# Reading an antibody interface with a BrnT family toxin

The starting design is an antibody Fv whose heavy and light chains sit against a helical stretch near the C-terminus of its target, a BrnT family toxin from a Chloroflexota bacterium. All structures and binding outcomes here are computed predictions, with no measurements behind them.

Target sequence: MSRYDWDQEKARVNLAKHGVSFEDAETVPGSGLARWAPDPLGHNDSARFVITGYSARGVLLVVVTSEHGPRPRIISARRATKREQHAYEARP

Starting design: VH: QVQLQQSGAEVMKPGASVKISCKGTGYTFEHSVMEWVKQRPGHGLERIGEIDMYTGVLNYNEKFRGKATFTADKSSKTAYMQLSSLTSEDSAVYYCARLDEFDQAMDYWGQGTSVTVSS VL: DVLMTQTPLSLPVSLGDQASISCRSSQSLLRKSGNIYLEWYLQKPGQSPKLLIYKVSNRASGVPDRFSGSGSGTDFTLKISRVEAEDLGVYYCFQDTPNSATFGGGTKLEIK

The two are predicted to dock like this:
Amino acid sequence: MSRYDWDQEKARVNLAKHGVSFEDAETVPGSGLARWAPDPLGHNDSARFVITGYSARGVLLVVVTSEHGPRPRIISARRATKREQHAYEARP
Amino acid sequence: QVQLQQSGAEVMKPGASVKISCKGTGYTFEHSVMEWVKQRPGHGLERIGEIDMYTGVLNYNEKFRGKATFTADKSSKTAYMQLSSLTSEDSAVYYCARLDEFDQAMDYWGQGTSVTVSS
Amino acid sequence: DVLMTQTPLSLPVSLGDQASISCRSSQSLLRKSGNIYLEWYLQKPGQSPKLLIYKVSNRASGVPDRFSGSGSGTDFTLKISRVEAEDLGVYYCFQDTPNSATFGGGTKLEIK
């Protein structure tokens, strides 16, 4: 079913702050056009990724995951900014 | 109440630099994008570029690359634009404007800062 | 760069008239997402610009329903069904696409 795990309190905070549920966010990493990059914020965790892609609800999201351990976790999710959407659409 | 308060009018000599401030209150400044817009007297509007306070990413209209420099101070909720090597072509009113988080349009504007460059 | 051609440059009207302002882009504004970042702004004399319409046809908060936006691809229109005195000023269209974010040249709405 769900490939991702998460802290329920962080999911609640993320939904209140960004209007994005982790249930919608978890549909992004497995999407065929998702773009993966290492997390640039330097958390000293090489298994952290920033994933940009359309969710199953058709919203372009920026999802931060930790791929550390046996089950990956969603750390945060938000809608892409206008600049990020333009950059995503400019991909080859 | 969303409010953008800009610094006051400036009279400058050619070759100088000027720094315009824009303080944003009534919203989460740190998660916002600030646009900068130029209007020469009797002319239209021209987008200069933007600073994304959340990501730190800057975007300049290529025409203004090297002319304008964006910075911000999140603790004082203030964005800045510096114009360098001023010429008479830089005489204008400069606006800051916030991009709305959801609709991605300039929904609140500052009052404008007049910059006059005279010989 | 995406050029925005705005017509007419000046639009004299009587109060109560319908007004129509055109904006044409040099290339399609349609994004892969289906979004079109095309906006309309009004600048009244001595004031900062004010957002009227975003994403082609959505009225900003507090904008009267006599304002409507429409269009697709490269051709966009702002309509005012019954012009009132507070509607006078200069109207600008604006587009945002990759590597280009540009205003139209403006249309001055004024009394005949």
């Amino acid at each position: 079913m769900s490939r991702y795990d998460w802290d329920q309190e962080k999911a609640r905070v993320n939904l209140a702050k960004h209007g994005v549920s982790f249930e919608d966010a978890e549909t992004v990493p497995g999407s065929g056009l998702a773009r993966w990059a290492p997390d640039p914020l330097g958390h000293n965790d090489s298994a952290r990724f920033v994933i940009t892609g359309y969710s199953a609800r058709g919203v372009l999201l920026v999802v931060v995951t930790s791929e550390h351990g046996p089950r990956p976790r969603i750390i945060s999710a938000r809608r892409a900014t206008k600049r990020e959407q333009h950059a995503y659409e400019a991909r080859p | 109440q969303v409010q953008l308060q800009q610094s006051g009018a400036e009279v400058m000599k050619p070759g100088a630099s000027v720094k315009i401030s824009c303080k944003g209150t009534g919203y989460t400044f740190e998660h916002s994008v600030m646009e900068w817009v130029k209007q020469r007297p009797g002319h239209g509007l021209e987008r200069i570029g933007e600073i994304d306070m959340y990501t730190g990413v800057l975007n300049y209209n290529e025409k203004f690359r090297g002319k304008a420099t964006f910075t911000a101070d999140k603790s004082s909720k203030t964005a800045y634009m510096q114009l360098s090597s001023l010429t008479s072509e830089d005489s204008a009113v400069y606006y800051c404007a916030r991009l709305d988080e959801f609709d991605q349009a300039m929904d609140y504007w500052g009052q404008g800062t007049s910059v006059t460059v005279s010989s | 760069d995406v050029l925005m051609t705005q017509t007419p440059l000046s639009l004299p009207v009587s109060l109560g008239d319908q007004a129509s302002i055109s904006c044409r882009s040099s290339q399609s504004l349609l994004r892969k997402s289906g979004n079109i970042y095309l906006e309309w702004y009004l600048q009244k004399p001595g004031q900062s610009p004010k957002l009227l319409i975003y994403k082609v046809s959505n009225r900003a908060s507090g904008v009267p329903d006599r304002f409507s936006g429409s269009g697709s691809g490269t051709d966009f229109t702002l309509k005012i069904s019954r012009v009132e005195a507070e509607d006078l000023g200069v109207y600008y269209c604006f587009q945002d696409t990759p590597n280009s974010a540009t205003f139209g040249g403006g249309t001055k709405l004024e009394i005949k």

Numbering runs sequentially along each chain, not by an antibody scheme. Binder residues are marked heavy or light; all others belong to the target.

Light E39 and light D96 form salt bridges with target K82, while light D96 and heavy E50 pair with R83. Heavy F102 rests against R79, heavy Q104 lies along T81 and K82, and light CDR-L1 reaches Q85, H86 and E89.

## The light loops and the tip of CDR-H3

What does heavy H31D + light K32Y + light D96Y do to the starting design?

Prediction: The variant is predicted to bind worse. It has no reliable pose, so only the old contacts offer clues. Heavy H31 has no steady partner and light K32 contacts E89, while light D96 pairs with K82 and R83. Losing that acid is a plausible cost, though no edit is isolated.

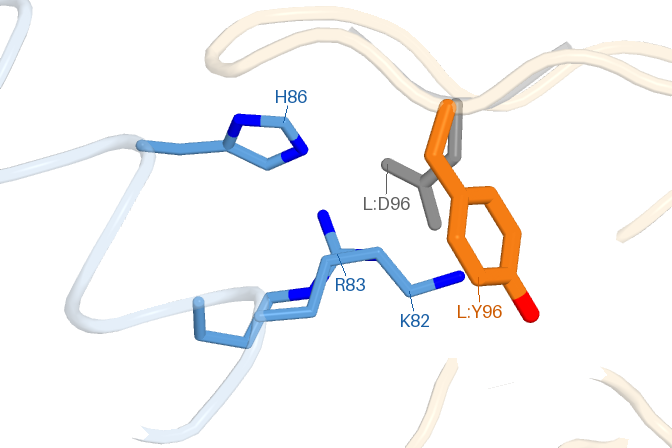
Light D96Y overlaid on the earlier pose near K82, R83 and H86, with the old side chain gray, the new one orange and target residues blue. Only one of the repeated predictions is pictured each time, with dashes for its possible hydrogen bonds; the description keeps to bonds found in a majority of the models.

How does heavy Q104N fare?

Prediction: Predicted affinity is lower than at the start. The glutamine packs against T81 and K82 and makes backbone hydrogen bonds with K82. Asparagine keeps the amide but is a carbon shorter, and may reach poorly in this setting; its placement is uncertain.

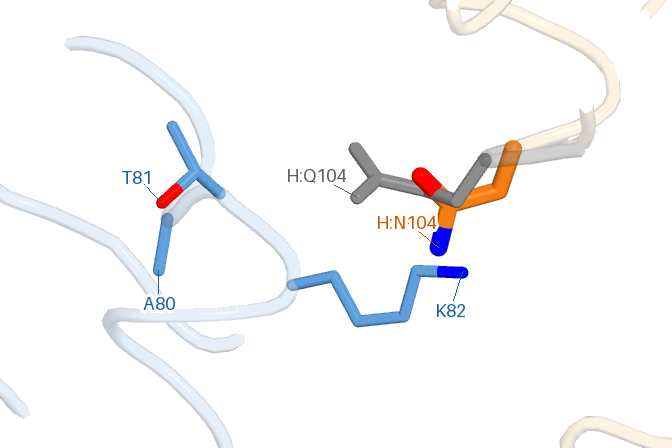
Heavy Q104N overlaid on the earlier pose near A80, T81 and K82.

What follows from light S33P?

Prediction: The edit is predicted to impair binding. Serine hydrogen-bonds to Q85 and, through its backbone, to E89. Proline lacks both a hydroxyl and a backbone NH, which may explain why no dependable pose emerges.

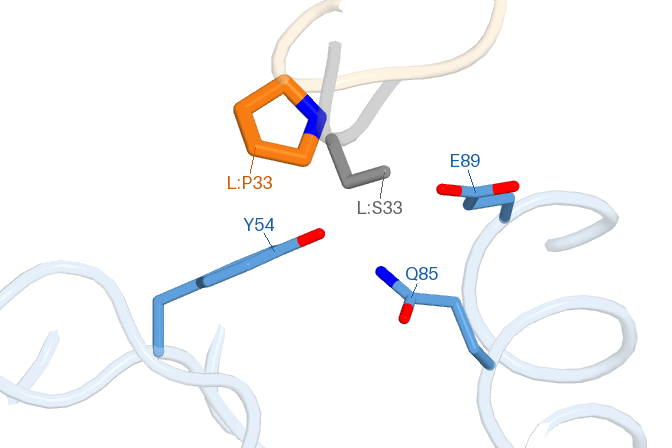
Light S33P overlaid on the earlier pose near target Y54, Q85 and E89.

How does heavy F102V + light D96Y compare with the start?

Prediction: It is less likely to bind, by the model. Valine offers R79 less surface than phenylalanine, and tyrosine cannot replace the salt bridges to K82 and R83. With the complex unresolved, either edit could be responsible.

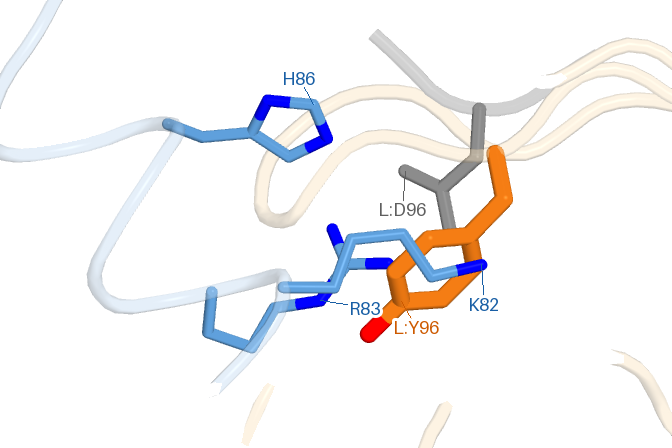
Light D96Y overlaid on the earlier pose beside K82, R83 and H86.

What about heavy Y54E + light K32V + light T97S?

Prediction: This variant is predicted to bind worse. Beforehand, light K32 lies against E89, heavy Y54 grazes R78, and light T97 brushes R83 and H86. Removing a positive charge near E89 may hurt, but the new contacts are unknown.

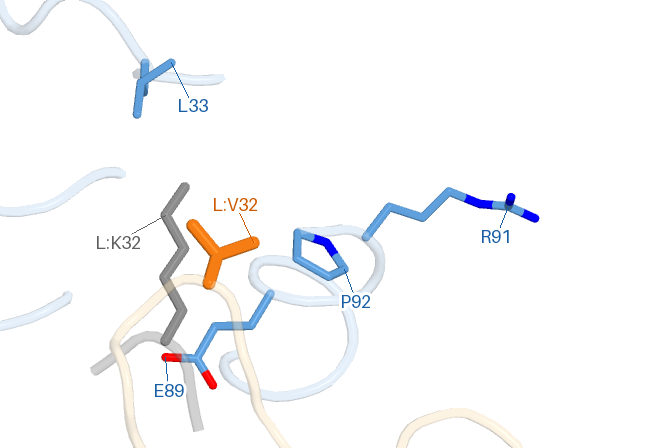
Light K32V with target L33, E89, R91 and P92.

## Around target K82 and R83

What is the effect of heavy L99Q?

Prediction: The variant is predicted to bind far better and becomes the running best. Leucine only skims K82, and glutamine only skims T81 and K82, so direct contacts explain little. Elsewhere, heavy H31 now packs against H18, and heavy V33 and heavy Y54 against T81, while heavy E50 loses its packing with R83. A polar side chain may suit this charged neighborhood and let the heavy chain settle differently.

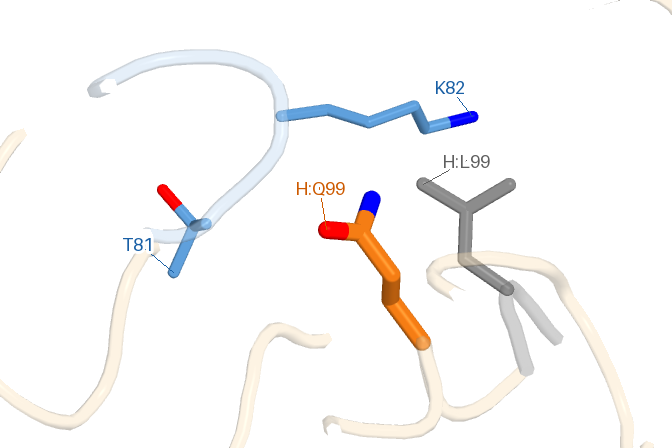
Heavy L99Q beside T81 and K82.

What happens with heavy Q99E at the same position?

Prediction: Predicted affinity is about the same, and glutamine stays. Glutamate turns a glancing contact into packing against K82 and a hydrogen bond to its backbone. The cost of burying a charge may offset those gains.

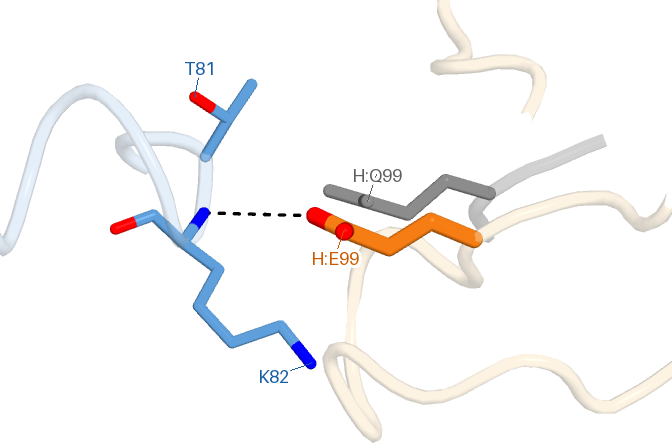
Heavy Q99E beside T81 and K82.

How does light N35I + light D96G fare?

Prediction: The pair is predicted to impair binding severely. Light N35 merely grazes Q85, whereas light D96 bridges K82 and R83 and hydrogen-bonds to H86. Glycine removes that side chain entirely, making it the likelier cause, though no reliable structure confirms this.

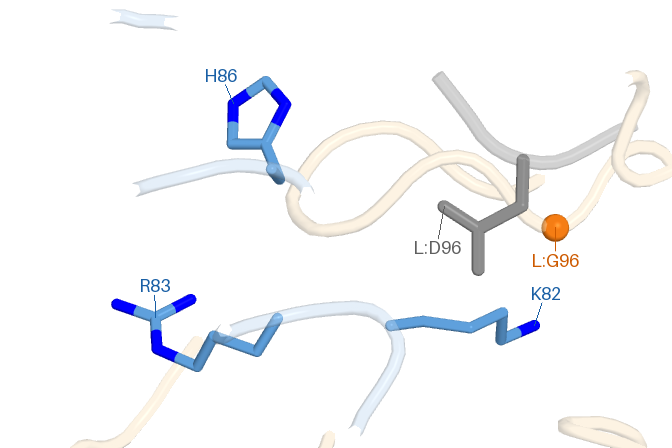
Light D96G with K82, R83 and H86.

What comes of heavy E50Y + light D96E + light P98L?

Prediction: Predicted affinity is far lower. Heavy E50Y removes an acid paired with R83, light D96E lengthens the acid serving K82 and R83, and light P98L replaces a rigid ring resting on H86. Any of these could underlie the lack of a settled pose.

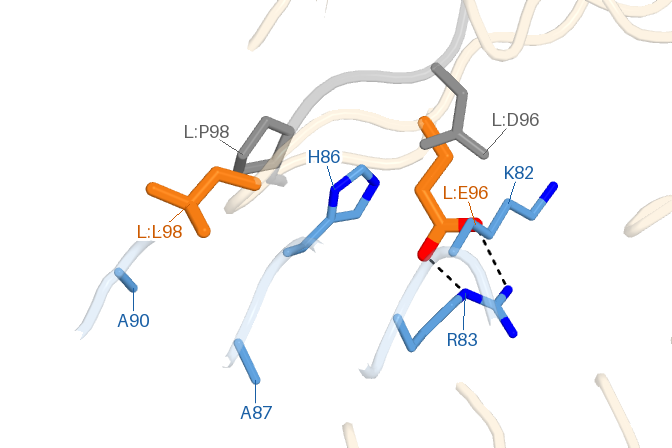
Light D96E + light P98L with K82, R83, H86, A87 and A90.

How does heavy F102L + light E39H compare with the running best?

Prediction: It is far less likely to bind, by the model. In the running best, heavy F102 lies against H18, G19 and R79, and light E39 pairs with K82. The variant, which cannot be placed reliably, gives up an aromatic surface and a negative charge together.

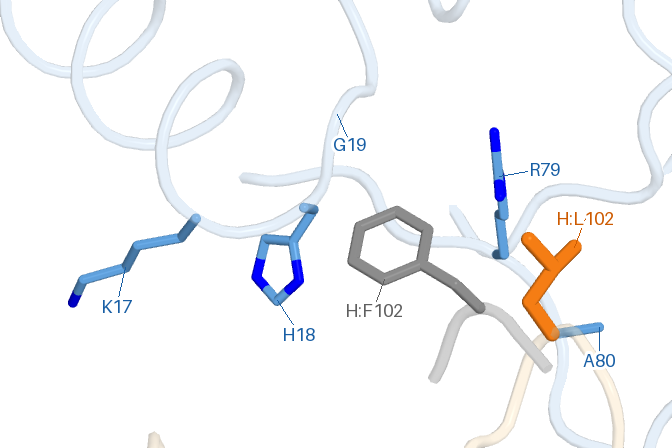
Heavy F102L overlaid on the earlier pose near K17, H18, G19, R79 and A80.

And light E39I alone?

Prediction: This variant is predicted to bind far worse. Isoleucine cannot keep the salt bridge to K82, and no convincing pose remains. Here the edit is isolated, suggesting that K82 needs an acidic partner at this position.

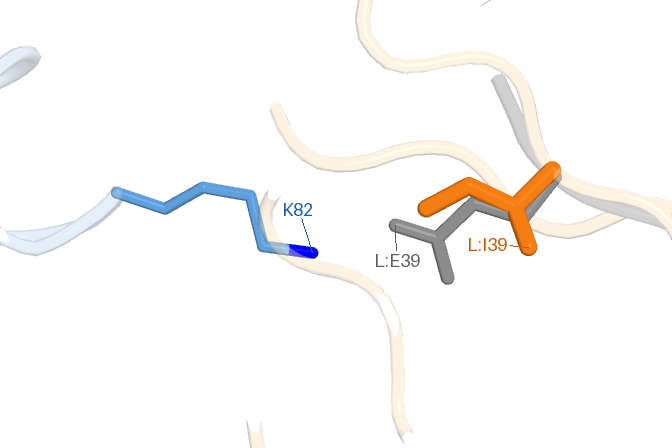
Light E39I overlaid on the earlier pose beside K82.

## CDR-H1, CDR-H2 and their neighbors

What does heavy D52S + light T97D do?

Prediction: Predicted affinity is far lower. Serine removes an acid sitting close to target E84, which should ease repulsion, while light T97D adds one where threonine brushes R83 and H86. The old contacts do not explain the result, and the new ones are uncertain.

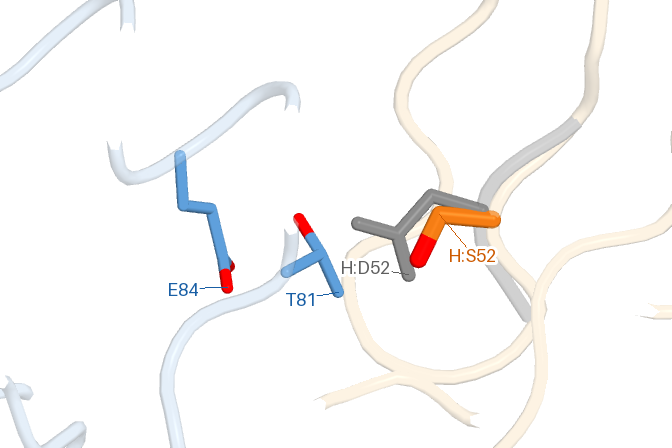
Heavy D52S overlaid on the earlier pose near T81 and E84.

What does heavy H31D + heavy D52N do?

Prediction: The pair is predicted to improve binding, and both edits join the running best. Heavy D31 keeps the packing against H18 and adds a salt bridge to K17. Heavy N52 replaces a like-charge encounter with E84 by a hydrogen bond. Both changes look complementary, so neither takes sole credit. Heavy T28 also meets K17, and the backbones of light T97 and light P98 hydrogen-bond to R83, which loses its salt bridge to heavy E50.

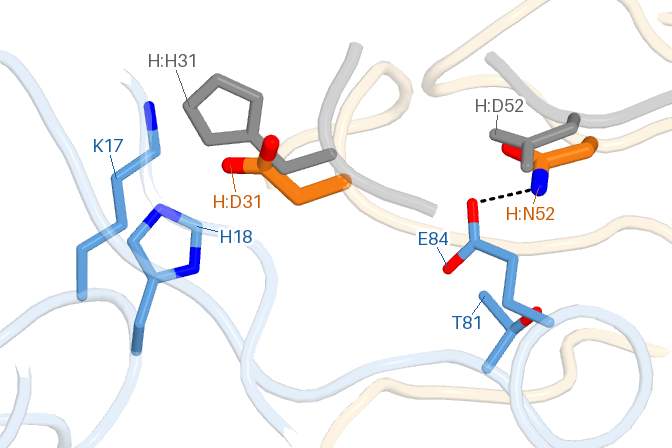
Heavy H31D + heavy D52N with K17, H18, T81 and E84.

How does heavy D31H + heavy N52D + heavy Q99D fare?

Prediction: It is far less likely to bind, by the model. The reversions remove the acid facing K17 and restore the one near E84. Yet that combination has a defined pose with heavy Q99 and lacks one with heavy D99, suggesting that a short acid fits poorly beside K82, although glutamate is tolerated.

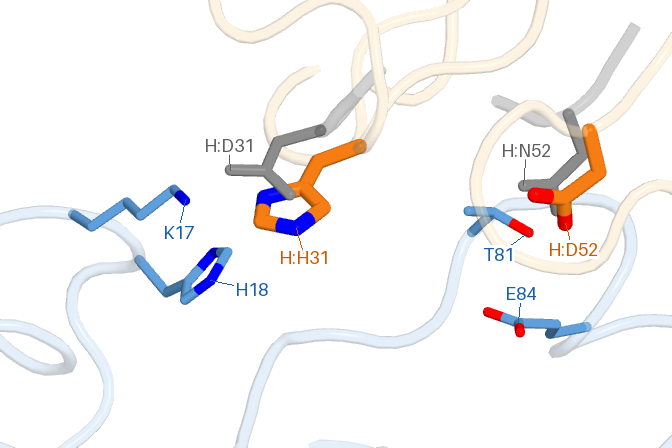
Heavy D31H + heavy N52D with K17, H18, T81 and E84.

## The rim of the site and the CDR3 loops

What follows from light N35Q + light F94W?

Prediction: The variant is predicted to bind worse. Light Q35 loses the faint contact with Q85, and light W94, like the phenylalanine, only skims K82. Heavy E50 regains its R83 salt bridge and light S33 bonds to Q85, but heavy T28 loses its packing with K17, heavy N52 its bond to E84, and light T97 its bond to R83. The larger side chains may shift the fit.

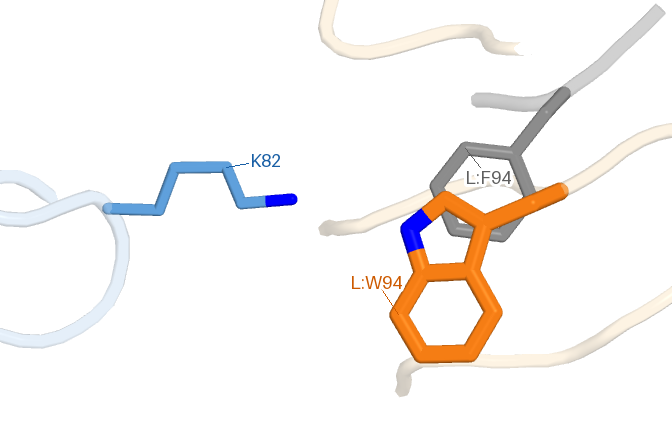
Light F94W beside K82.

What about heavy D31E + light R31L + light P98T?

Prediction: These edits are predicted to impair binding greatly. They lengthen the acid paired with K17 and replace light R31 and light P98, which both rest against H86. Disturbed packing there is plausible, but no trustworthy pose separates the effects.

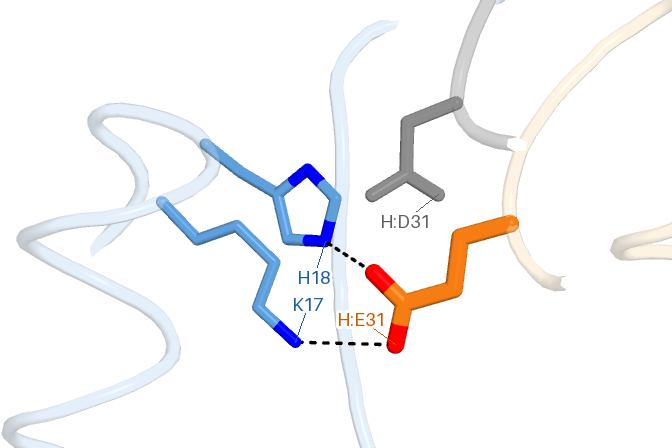
Heavy D31E beside K17 and H18.

How does heavy Y54Q + heavy D103S + heavy Q104N compare?

Prediction: Predicted affinity is higher, and the variant becomes the running best. Heavy Q54 gives up tyrosine's packing against T81 but stays against R78 and adds a hydrogen bond to it. Heavy position 103 has no steady contact before or after, and heavy N104 preserves glutamine's bonds to A80 and K82.

Elsewhere, heavy E50 recovers its R83 salt bridge and heavy Q99 bonds to the K82 backbone. Heavy N52 loses its bond to E84, and light R31 and light K32 stop packing against H86 and E89, respectively. Since heavy Q104N alone is unfavorable in the starting design, its effect either depends on context or is outweighed here.

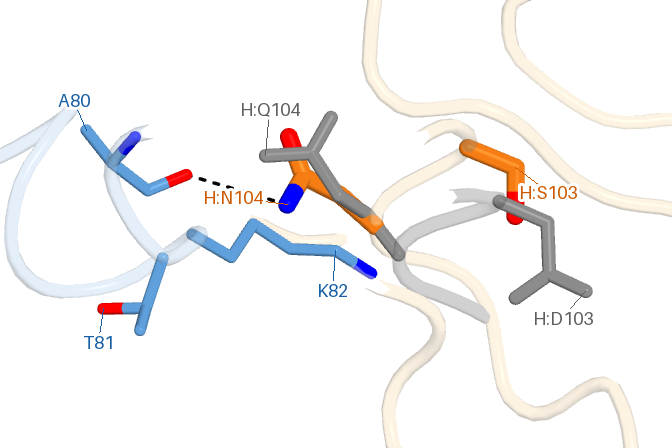
Heavy Q104N + heavy D103S with A80, T81 and K82.

What is the effect of light N35H?

Prediction: Predicted binding is essentially unchanged, so asparagine stays. It grazes Q85 and E89, while histidine grazes only Q85, consistent with a peripheral position.

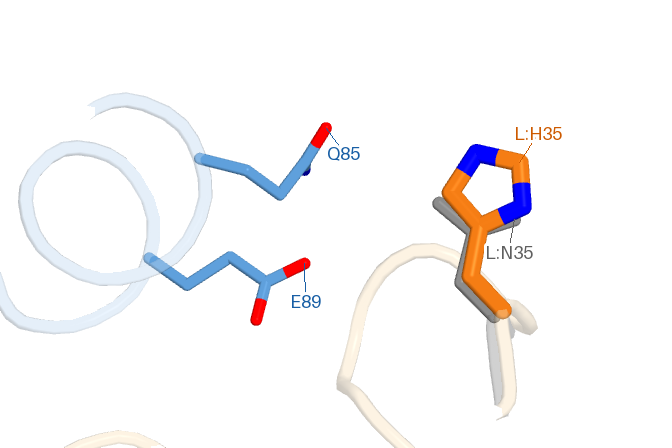
Light N35H beside Q85 and E89.

## The whole interface

The best design carries heavy H31D + heavy D52N + heavy Y54Q + heavy L99Q + heavy D103S + heavy Q104N, with the light chain unchanged. It is predicted to bind far better than the start, and its interface is modelled with confidence.

Final design: VH: QVQLQQSGAEVMKPGASVKISCKGTGYTFEDSVMEWVKQRPGHGLERIGEINMQTGVLNYNEKFRGKATFTADKSSKTAYMQLSSLTSEDSAVYYCARQDEFSNAMDYWGQGTSVTVSS VL: DVLMTQTPLSLPVSLGDQASISCRSSQSLLRKSGNIYLEWYLQKPGQSPKLLIYKVSNRASGVPDRFSGSGSGTDFTLKISRVEAEDLGVYYCFQDTPNSATFGGGTKLEIK

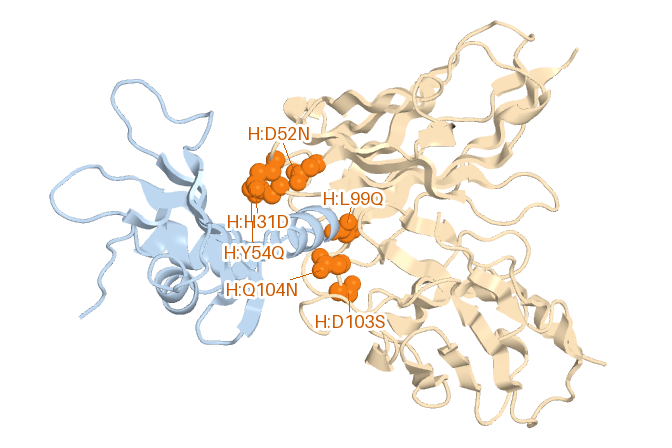
The final complex, with the target pale blue, the binder pale orange and side chains that differ from the start as orange spheres.

The predictions favor acids around target K82 and R83: light E39, light D96 and heavy E50, with the clearest evidence for light E39. Beside them, heavy position 99 does best with a long polar side chain, glutamine or glutamate. Ring side chains supply packing: heavy F102 on R79, light Y37 along the helix, and light P98 on H86.

Further out, the favored design offers heavy D31 to K17 and H18, neutral heavy N52 near E84, heavy Q54 to R78, and heavy N104 to A80 and K82, although these choices are supported only in combination. The predictions argue against proline at light 33, enlarging light 35 and light 94 together, leucine or aspartate at heavy 99, and above all removing the acids that surround K82.